The target is an ABM domain-containing protein from Sordariomycetes.

Target sequence: MASETPALSVHVKITVDPTKTDDFLKALRPTYEHVIAEPKNTFFELYRGTTPGVFVIVENWNADSDYMFNVQIKKDYYRPYHAALKDMLLKPVEHEIYSRMPGNEWTSVKQDS

Starting binder sequence: MTELEELRKELLELKEKAADDSYITAAATIALRAVREMEEAKAAGRYDKGYIPERIQRLRNFIKELEEEHAKQ

Backbone model:
């Protein structure tokens, strides 16, 4: 079933030099704006960790892994972000990929609360 | 060693040697997920002779692209 469920969640943990947190946010912003404009992106949220310099991104995609590596990740708008990030990282970026549960049965997102 | 096992080994090695490159690490992780998906499909008997070889070839091409990207550094 996982191979026929195209909805993925990509969890990204980023650890940057705490003195470069503002630079990190500036580098991420244009990529964020392009990503949320993608029809296949269904969720994007950035979280701050309790340790300075630690961030988590949760991204959900109505796409399978084949689309992600053949199409999405190759988009040029990622390149400035990855280039800037290289000088900020304290450790390798960590990724975990999950299948979303079917049918939105476990999804709740509230606005203005 | 099966072709899928070979691809997984290559991707893990690439992810290790290019760990400071966030593009290559993200790309390798997505590709590793694709290997896992093909492994699960084969184990479940959903083997499609055309589908699996085509995805394997796309992954081989992708790994080659990532290695070339890494070598430019």
């Amino acid at each position: 079933m996982a191979s026929e469920t195209p909805a993925l969640s990509v969890h990204v943990k980023i650890t940057v030099d705490p003195t470069k947190t503002d630079d990190f946010l500036k580098a991420l912003r244009p990529t964020y704006e392009h990503v949320i404009a993608e029809p296949k992106n269904t969720f994007f949220e950035l979280y701050r960790g309790t340790t300075p310099g630690v961030f988590v991104i949760v991204e959900n995609w109505n796409a399978d892994s084949d689309y992600m590596f053949n199409v999405q990740i190759k988009k040029d708008y990622y390149r400035p972000y990855h280039a800037a990030l290289k000088d900020m990282l304290l450790k390798p970026v960590e990724h975990e990929i999950y299948s979303r549960m079917p049918g939105n049965e476990w999804t709740s997102v509230k606005q203005d609360s | 060693m099966t072709e899928l096992e070979e691809l997984r080994k290559e991707l893990l090695e690439l992810k290790e040697k290019a760990a400071d490159d966030s593009y290559i690490t993200a790309a390798a992780t997505i590709a590793l997920r694709a290997v896992r998906e093909m492994e699960e499909a084969k184990a479940a008997g959903r083997y499609d002779k055309g589908y699996i070889p085509e995805r394997i070839q796309r992954l081989r091409n992708f790994i080659k692209e990532l290695e070339e990207e890494h070598a430019k550094q």

All structures and effects described here are computed predictions, and none has been checked by experiment.

## Round 1: Y23W, E37T, R58L

The Y23W, E37T and R58L mutations are together predicted to leave affinity about unchanged. Trp23 keeps the tyrosine's contacts with the target's Ile73 and His82 and adds a hydrogen bond to the Ile73 backbone. Thr37 gives up a hydrogen bond to target Ser65, and Leu58 a salt bridge to target Asp66. Gains and losses may cancel. The starting design remains the template, the best design so far, on which each round builds.

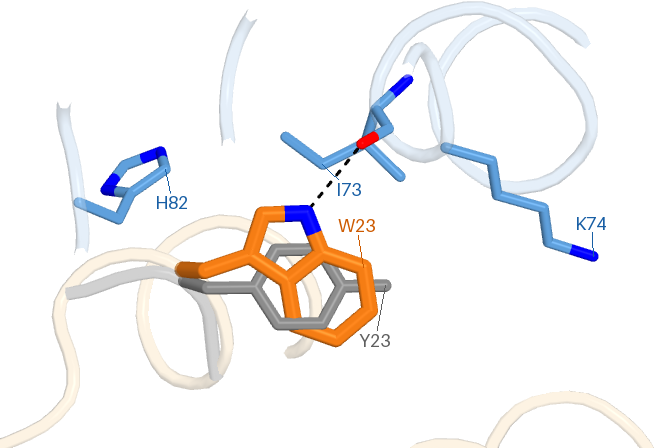
Y23W beside target Ile73, Lys74 and His82, with the old side chain in gray, the new one in orange and target residues in blue. Each close-up shows one of several predicted models, with close polar atoms joined by dashes; only those that persist from model to model count as bonds in the text.

## Round 2: S22P, R33N, E39R, P53Q

S22P, R33N, E39R and P53Q are predicted to render the binder more potent than the template. Ser22, early in the binder's second helix, hydrogen-bonded to target His82; Pro22 instead nestles against His82, Leu85, Lys86 and Leu89. Proline plausibly suits both this largely nonpolar patch and the start of a helix. Asn33 trades a hydrogen bond with target Ser99 for one with Ser65, while positions 39 and 53 make no lasting contact. No mutation can be credited alone, and all four enter the template.

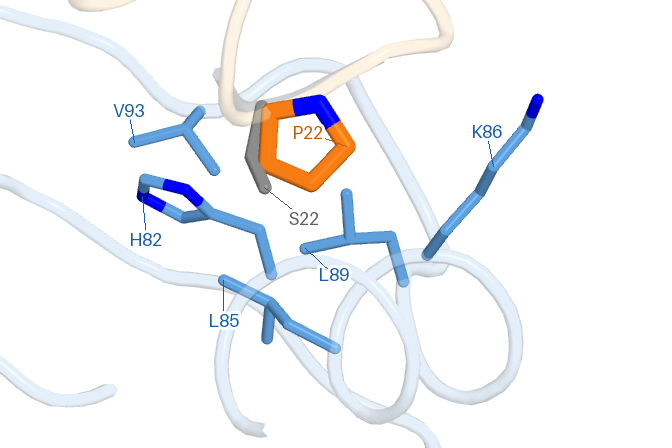
S22P among target His82, Leu85, Lys86, Leu89 and Val93.

## Round 3: A34E, F62K, E65R

The A34E, F62K, E65R variant shows much poorer predicted binding. Phe62, in the binder's third helix, lay against target Phe69, Ile73 and Lys74; of these, lysine keeps only Phe69, although it pairs with Asp66. Ala34 touched target Ser65 and Phe69, whereas Glu34 brings negative charge near Asp66. Arg65 turns a salt bridge with target Lys74 into a meeting of positive charges. Repulsion and lost packing probably both contribute.

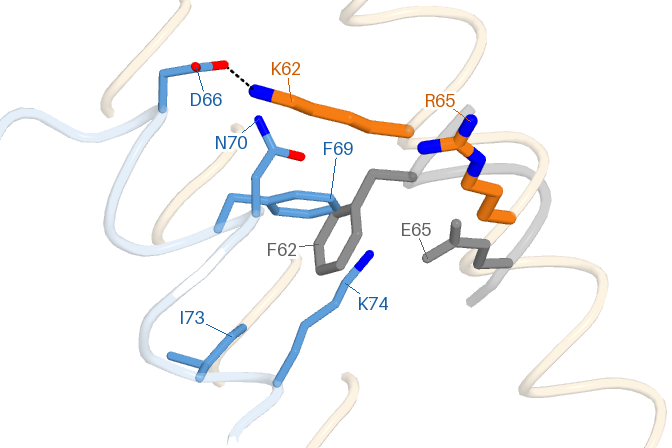
F62K and E65R near target Asp66, Phe69, Ile73 and Lys74.

## Round 4: R55N, L59H, F62L

For R55N with L59H and F62L, the computed verdict is a severely impaired binder. Arg55 formed salt bridges with target Asp64 and Asp66, which the short, neutral asparagine cannot replace. His59 still touches target Phe69 but is more polar than leucine, and Leu62 loses target Ile73. The third helix seems to need its charge pairing, its nonpolar bulk, or both.

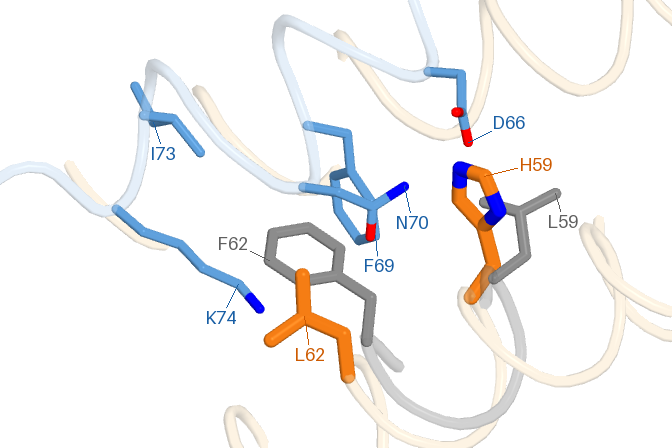
F62L and L59H near target Phe69, Ile73 and Lys74.

## Round 5: Y23R, R36S, Q73D

Once Y23R, R36S and Q73D are made, the binder is expected to grip far more loosely than the template. Arg23 retains target His82 but leaves Ile73 and sits close to the like-charged Arg79, a likely penalty. Ser36 loses a marginal contact with target Ser99. At the binder's tail, Asp73 only grazes target Lys86, to which the glutamine was hydrogen-bonded.

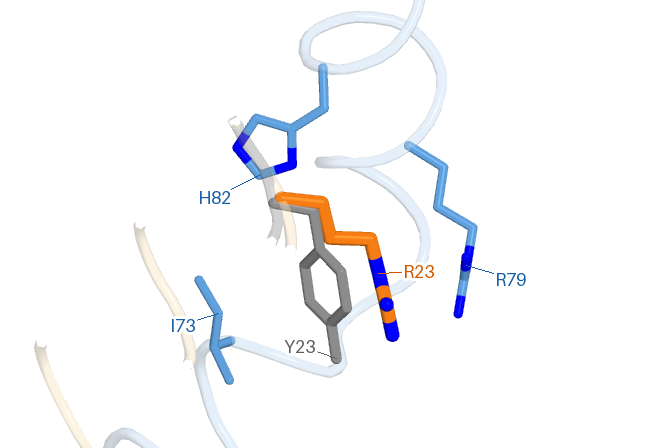
Y23R beside target Ile73, Arg79 and His82.

## Round 6: Y23L, T25Y, I30L

The Y23L, T25Y and I30L mutations sharply compromise predicted affinity. Leu23 touches the same target residues as the tyrosine, though without an aromatic ring. Tyr25 lies against target Pro92 and Val93 instead of the threonine's partner, His95. Leu30 keeps target Met68, Phe69 and Ile73 but loses Ser65. These modest shifts do not readily explain so large a drop.

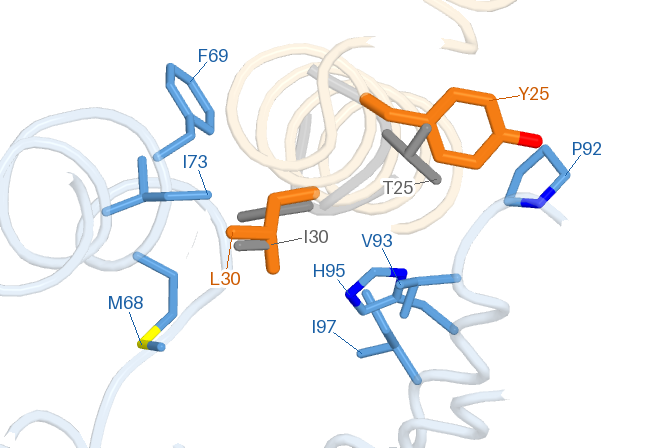
I30L and T25Y with target Met68, Phe69, Ile73, Pro92, Val93 and His95.

## Round 7: P22F, I30L, E37V

P22F, I30L and E37V are predicted to make the binder far less potent. Phe22 reaches target Tyr81, Val93 and His95 but abandons Lys86 and Leu89, while binder Tyr23 loses His82 and Thr25 loses His95. The large ring may displace its neighbors. Leu30 gains target Ile97 and a backbone hydrogen bond to Ser65, but Val37 cannot make the glutamate's hydrogen bonds to that serine. New contacts need not mean a better fit.

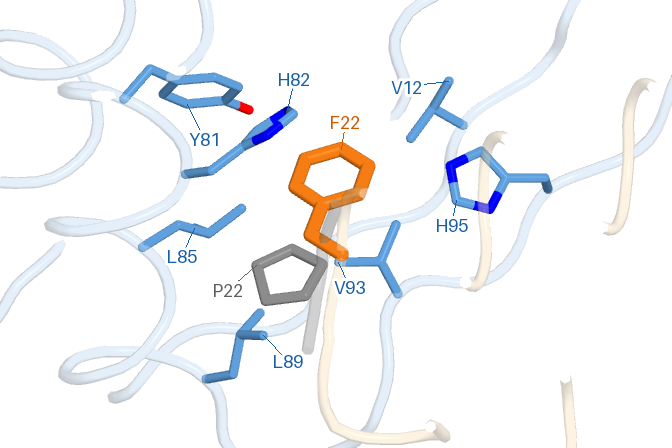
P22F among target Tyr81, His82, Leu85, Leu89, Val93 and His95.

## Round 8: D21S, P22S, A26L

The D21S, P22S, A26L variant shows poorer modelled binding. Ser22 recovers its original hydrogen bond to target His82 but gives up the proline's packing on Leu85, Lys86 and Leu89, consistent with proline having helped in round 2. Ser21 loses only a glancing contact with target Lys86. Leu26 adds target Ile73 to the alanine's His95 contact, yet binder Thr25 slips off His95, perhaps through crowding.

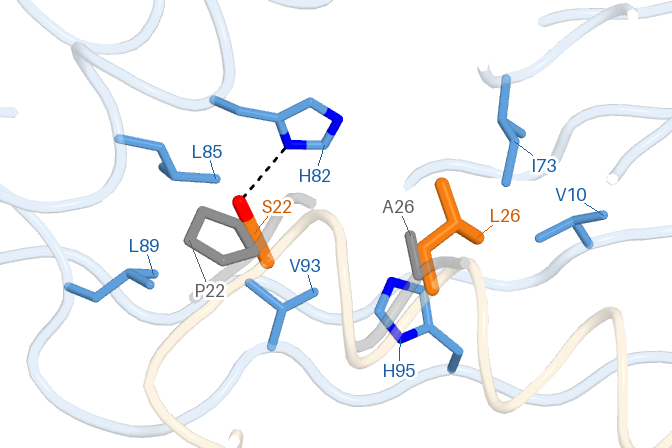
P22S and A26L with target Ile73, His82, Leu85, Leu89, Val93 and His95.

## Round 9: A19M, N33Y, F62D, E65D

With A19M, N33Y, F62D and E65D, the prediction is a greatly weakened binder. Met19 touches target Pro92 as alanine did. Tyr33 exchanges a hydrogen bond with target Ser65 for one with Ser99 and adds packing on Leu8. In the third helix, Asp62 loses target Ile73 and Lys74, and Asp65 no longer pairs with Lys74. Keeping a charge is apparently not enough when the side chain is shorter.

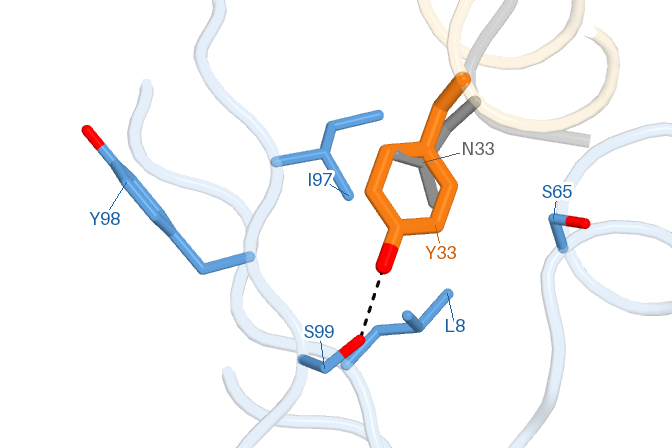
N33Y near target Leu8, Ser65, Ile97 and Ser99.

## Round 10: A26Q, F62L, E65Q

After A26Q, F62L and E65Q, the binder is expected to hold the target more loosely. Gln26 adds a contact with target Ile73, but Leu62 keeps only Phe69 of the phenylalanine's partners. Gln65 reduces the salt bridge with target Lys74 to a hydrogen bond. Every replacement of Phe62 has lost Ile73, suggesting that the ring is needed to span this surface.

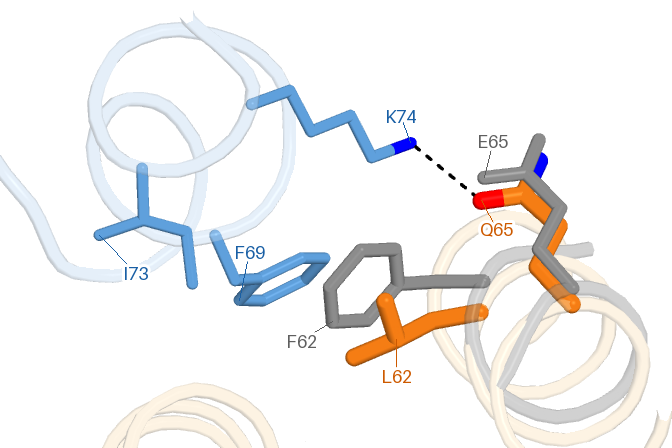
F62L and E65Q beside target Phe69, Ile73 and Lys74.

## Round 11: D20M, D48S, Y51E

The D20M, D48S and Y51E mutations boost predicted affinity. Asp20, in the loop before the binder's second helix, only brushed target Lys86. Met20 lays its flexible, nonpolar side chain against target Leu89, Lys91 and Pro92, and the neighboring binder Asp21 now forms a salt bridge with Lys86. Positions 48 and 51 have no persistent target contact, so Met20 is the likeliest contributor, though it is not tested alone. This variant becomes the template.

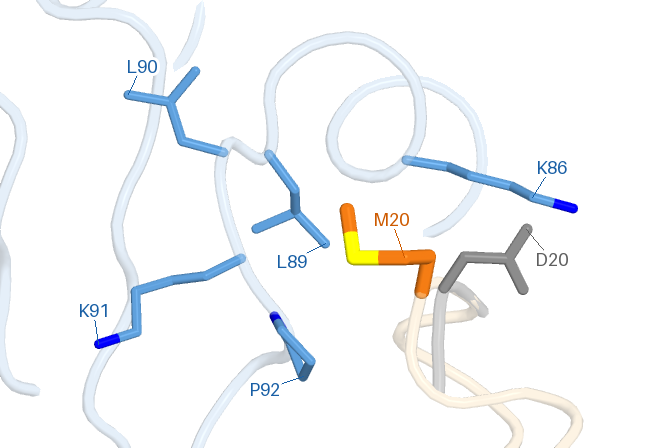
D20M near target Lys86, Leu89, Lys91 and Pro92.

## Round 12: M20F, D21L, P22N, R58E

M20F, D21L, P22N and R58E are predicted to leave the binder far less potent than the new template. No reliable bound structure emerges, so the new contacts are unknown. The mutations replace the methionine and proline that packed around target Leu89, remove the charge that paired with Lys86, and reverse the one that paired with Asp66. Any of these could contribute.

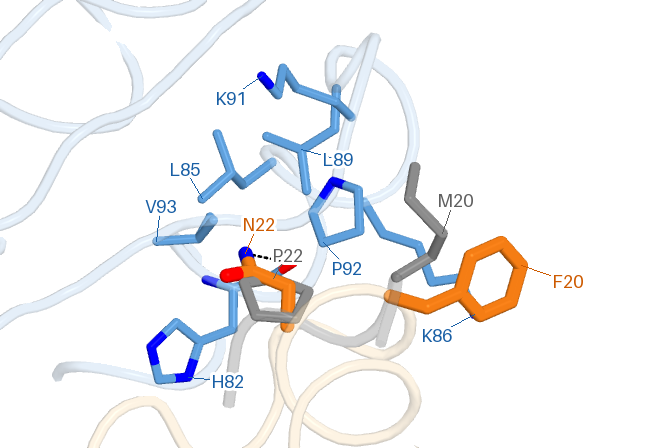
P22N and M20F with target His82, Leu85, Lys86, Leu89, Lys91 and Pro92.

## Round 13: E37D, R58K, E65A

The E37D, R58K, E65A variant shows weaker computed binding. Glu37 hydrogen-bonded to target Ser65, including its backbone, whereas the shorter aspartate hardly reaches it. Lys58 preserves the salt bridge with target Asp66 but loses Asn70, and Ala65 has no charge to offer target Lys74. Since positions 37 and 58 changed without net cost in round 1, losing Glu65 may matter most.

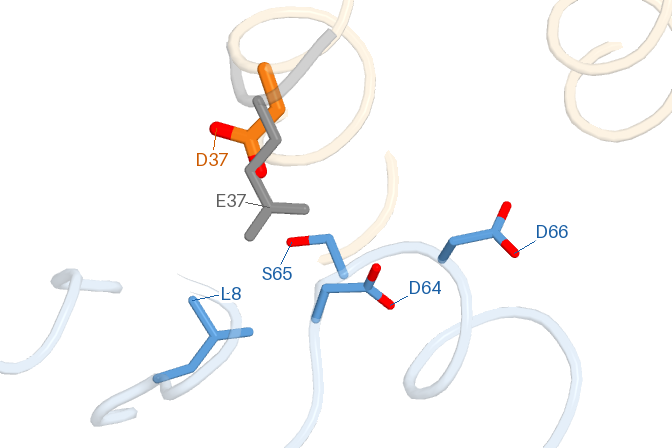
E37D near target Leu8, Asp64, Ser65 and Asp66.

## Round 14: Y23S, T29W, I30V

Y23S, T29W and I30V yield an impaired binder in the prediction. Ser23 and Val30 are smaller than the residues they replace, and both lose target Ile73. Trp29, despite its size, keeps target His95 but loses the threonine's contact with Ile97. Thinner packing along the binder's second helix is a plausible cause.

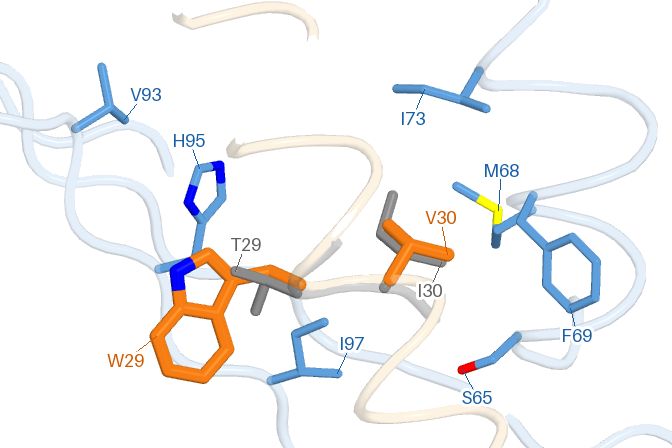
I30V and T29W with target Met68, Phe69, Ile73, His95 and Ile97.

## Round 15: I30V, E37Q, R58E

Once I30V, E37Q and R58E are made, the modelled grip is looser than the template's. Val30 again misses target Ile73, and here Ser65 too. Gln37 removes a negative charge near target Asp64 but forfeits the hydrogen bonds to Ser65. Glu58 cannot pair with target Asp66, although binder Arg55 switches to it from Asp64. The repeated loss of Ile73 suggests that valine is too short for position 30.

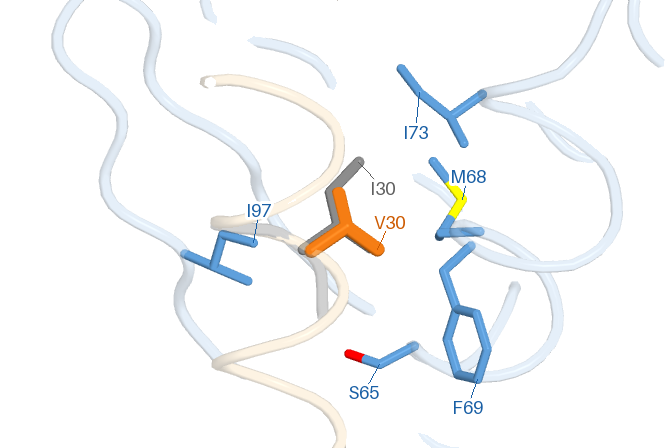
I30V among target Ser65, Met68, Phe69, Ile73 and Ile97.

## Round 16: P22H, T25Y, T29W, Q73Y

The P22H, T25Y, T29W and Q73Y mutations greatly reduce predicted affinity. His22 hydrogen-bonds to target His82 but loses Lys86 and Leu89. Tyr25 again moves from target His95 to Pro92 and Val93, Trp29 again loses Ile97, and the binder's Tyr73 drops the hydrogen bond to Lys86. Binder Met20 and Asp21 also lose Leu89 and Lys86, respectively, so the added bulk may unseat the loop.

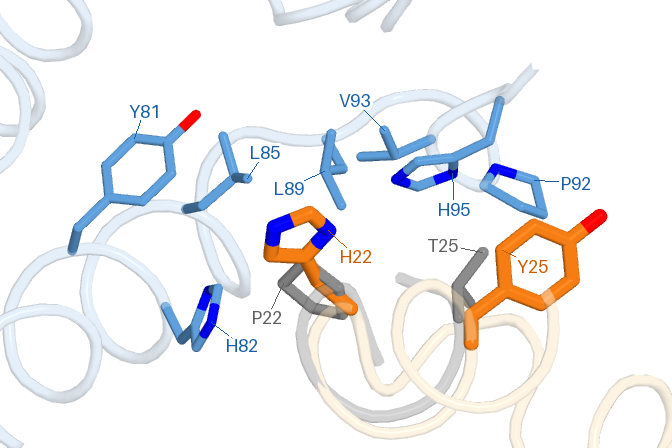
P22H and T25Y with target His82, Leu85, Leu89, Pro92, Val93 and His95.

## What the target favors

The best design is the round 11 template, predicted to bind better than the starting design. It carries D20M, S22P, R33N, E39R, D48S, Y51E and P53Q.

Final binder sequence: MTELEELRKELLELKEKAAMDPYITAAATIALNAVREMREAKAAGRYSKGEIQERIQRLRNFIKELEEEHAKQ

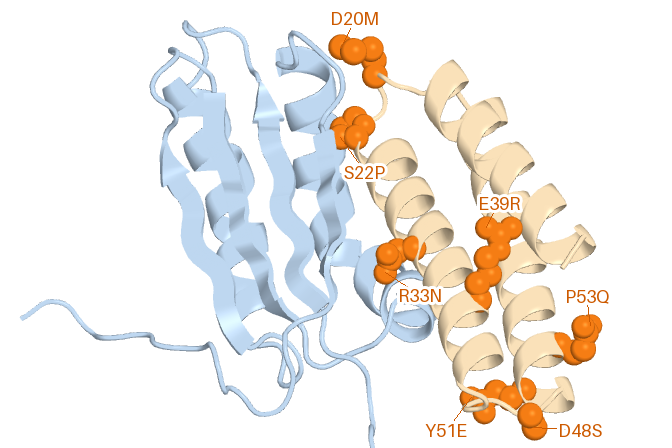
The final complex, with the target in pale blue, the binder in pale orange and side chains that differ from the start as orange spheres.

Because mutations always came in groups, preferences at single positions are inferences. The predictions favor a nonpolar core around target Phe69 and Ile73, supplied by the binder's Ile30, Leu59 and Phe62, with an aromatic residue, tyrosine or tryptophan, at position 23. They also favor Met20 and Pro22 against the target patch around Leu89, and compact residues at binder positions 25, 26 and 29 facing His95.

Around this core, the favored charges complement the target: binder Asp21 to Lys86, Glu65 to Lys74, and Arg55 and Arg58 to the acidic Asp64 and Asp66. Binder Asn33 and Glu37 hydrogen-bond to target Ser65, although round 1 suggests some latitude at positions 37 and 58.

The predictions disfavor smaller or charged replacements for binder Tyr23 and Phe62, leucine or valine at position 30, and large rings at positions 22, 25 and 29. They also argue against placing positive charge beside target Lys74 or Arg79, or negative charge beside Asp66.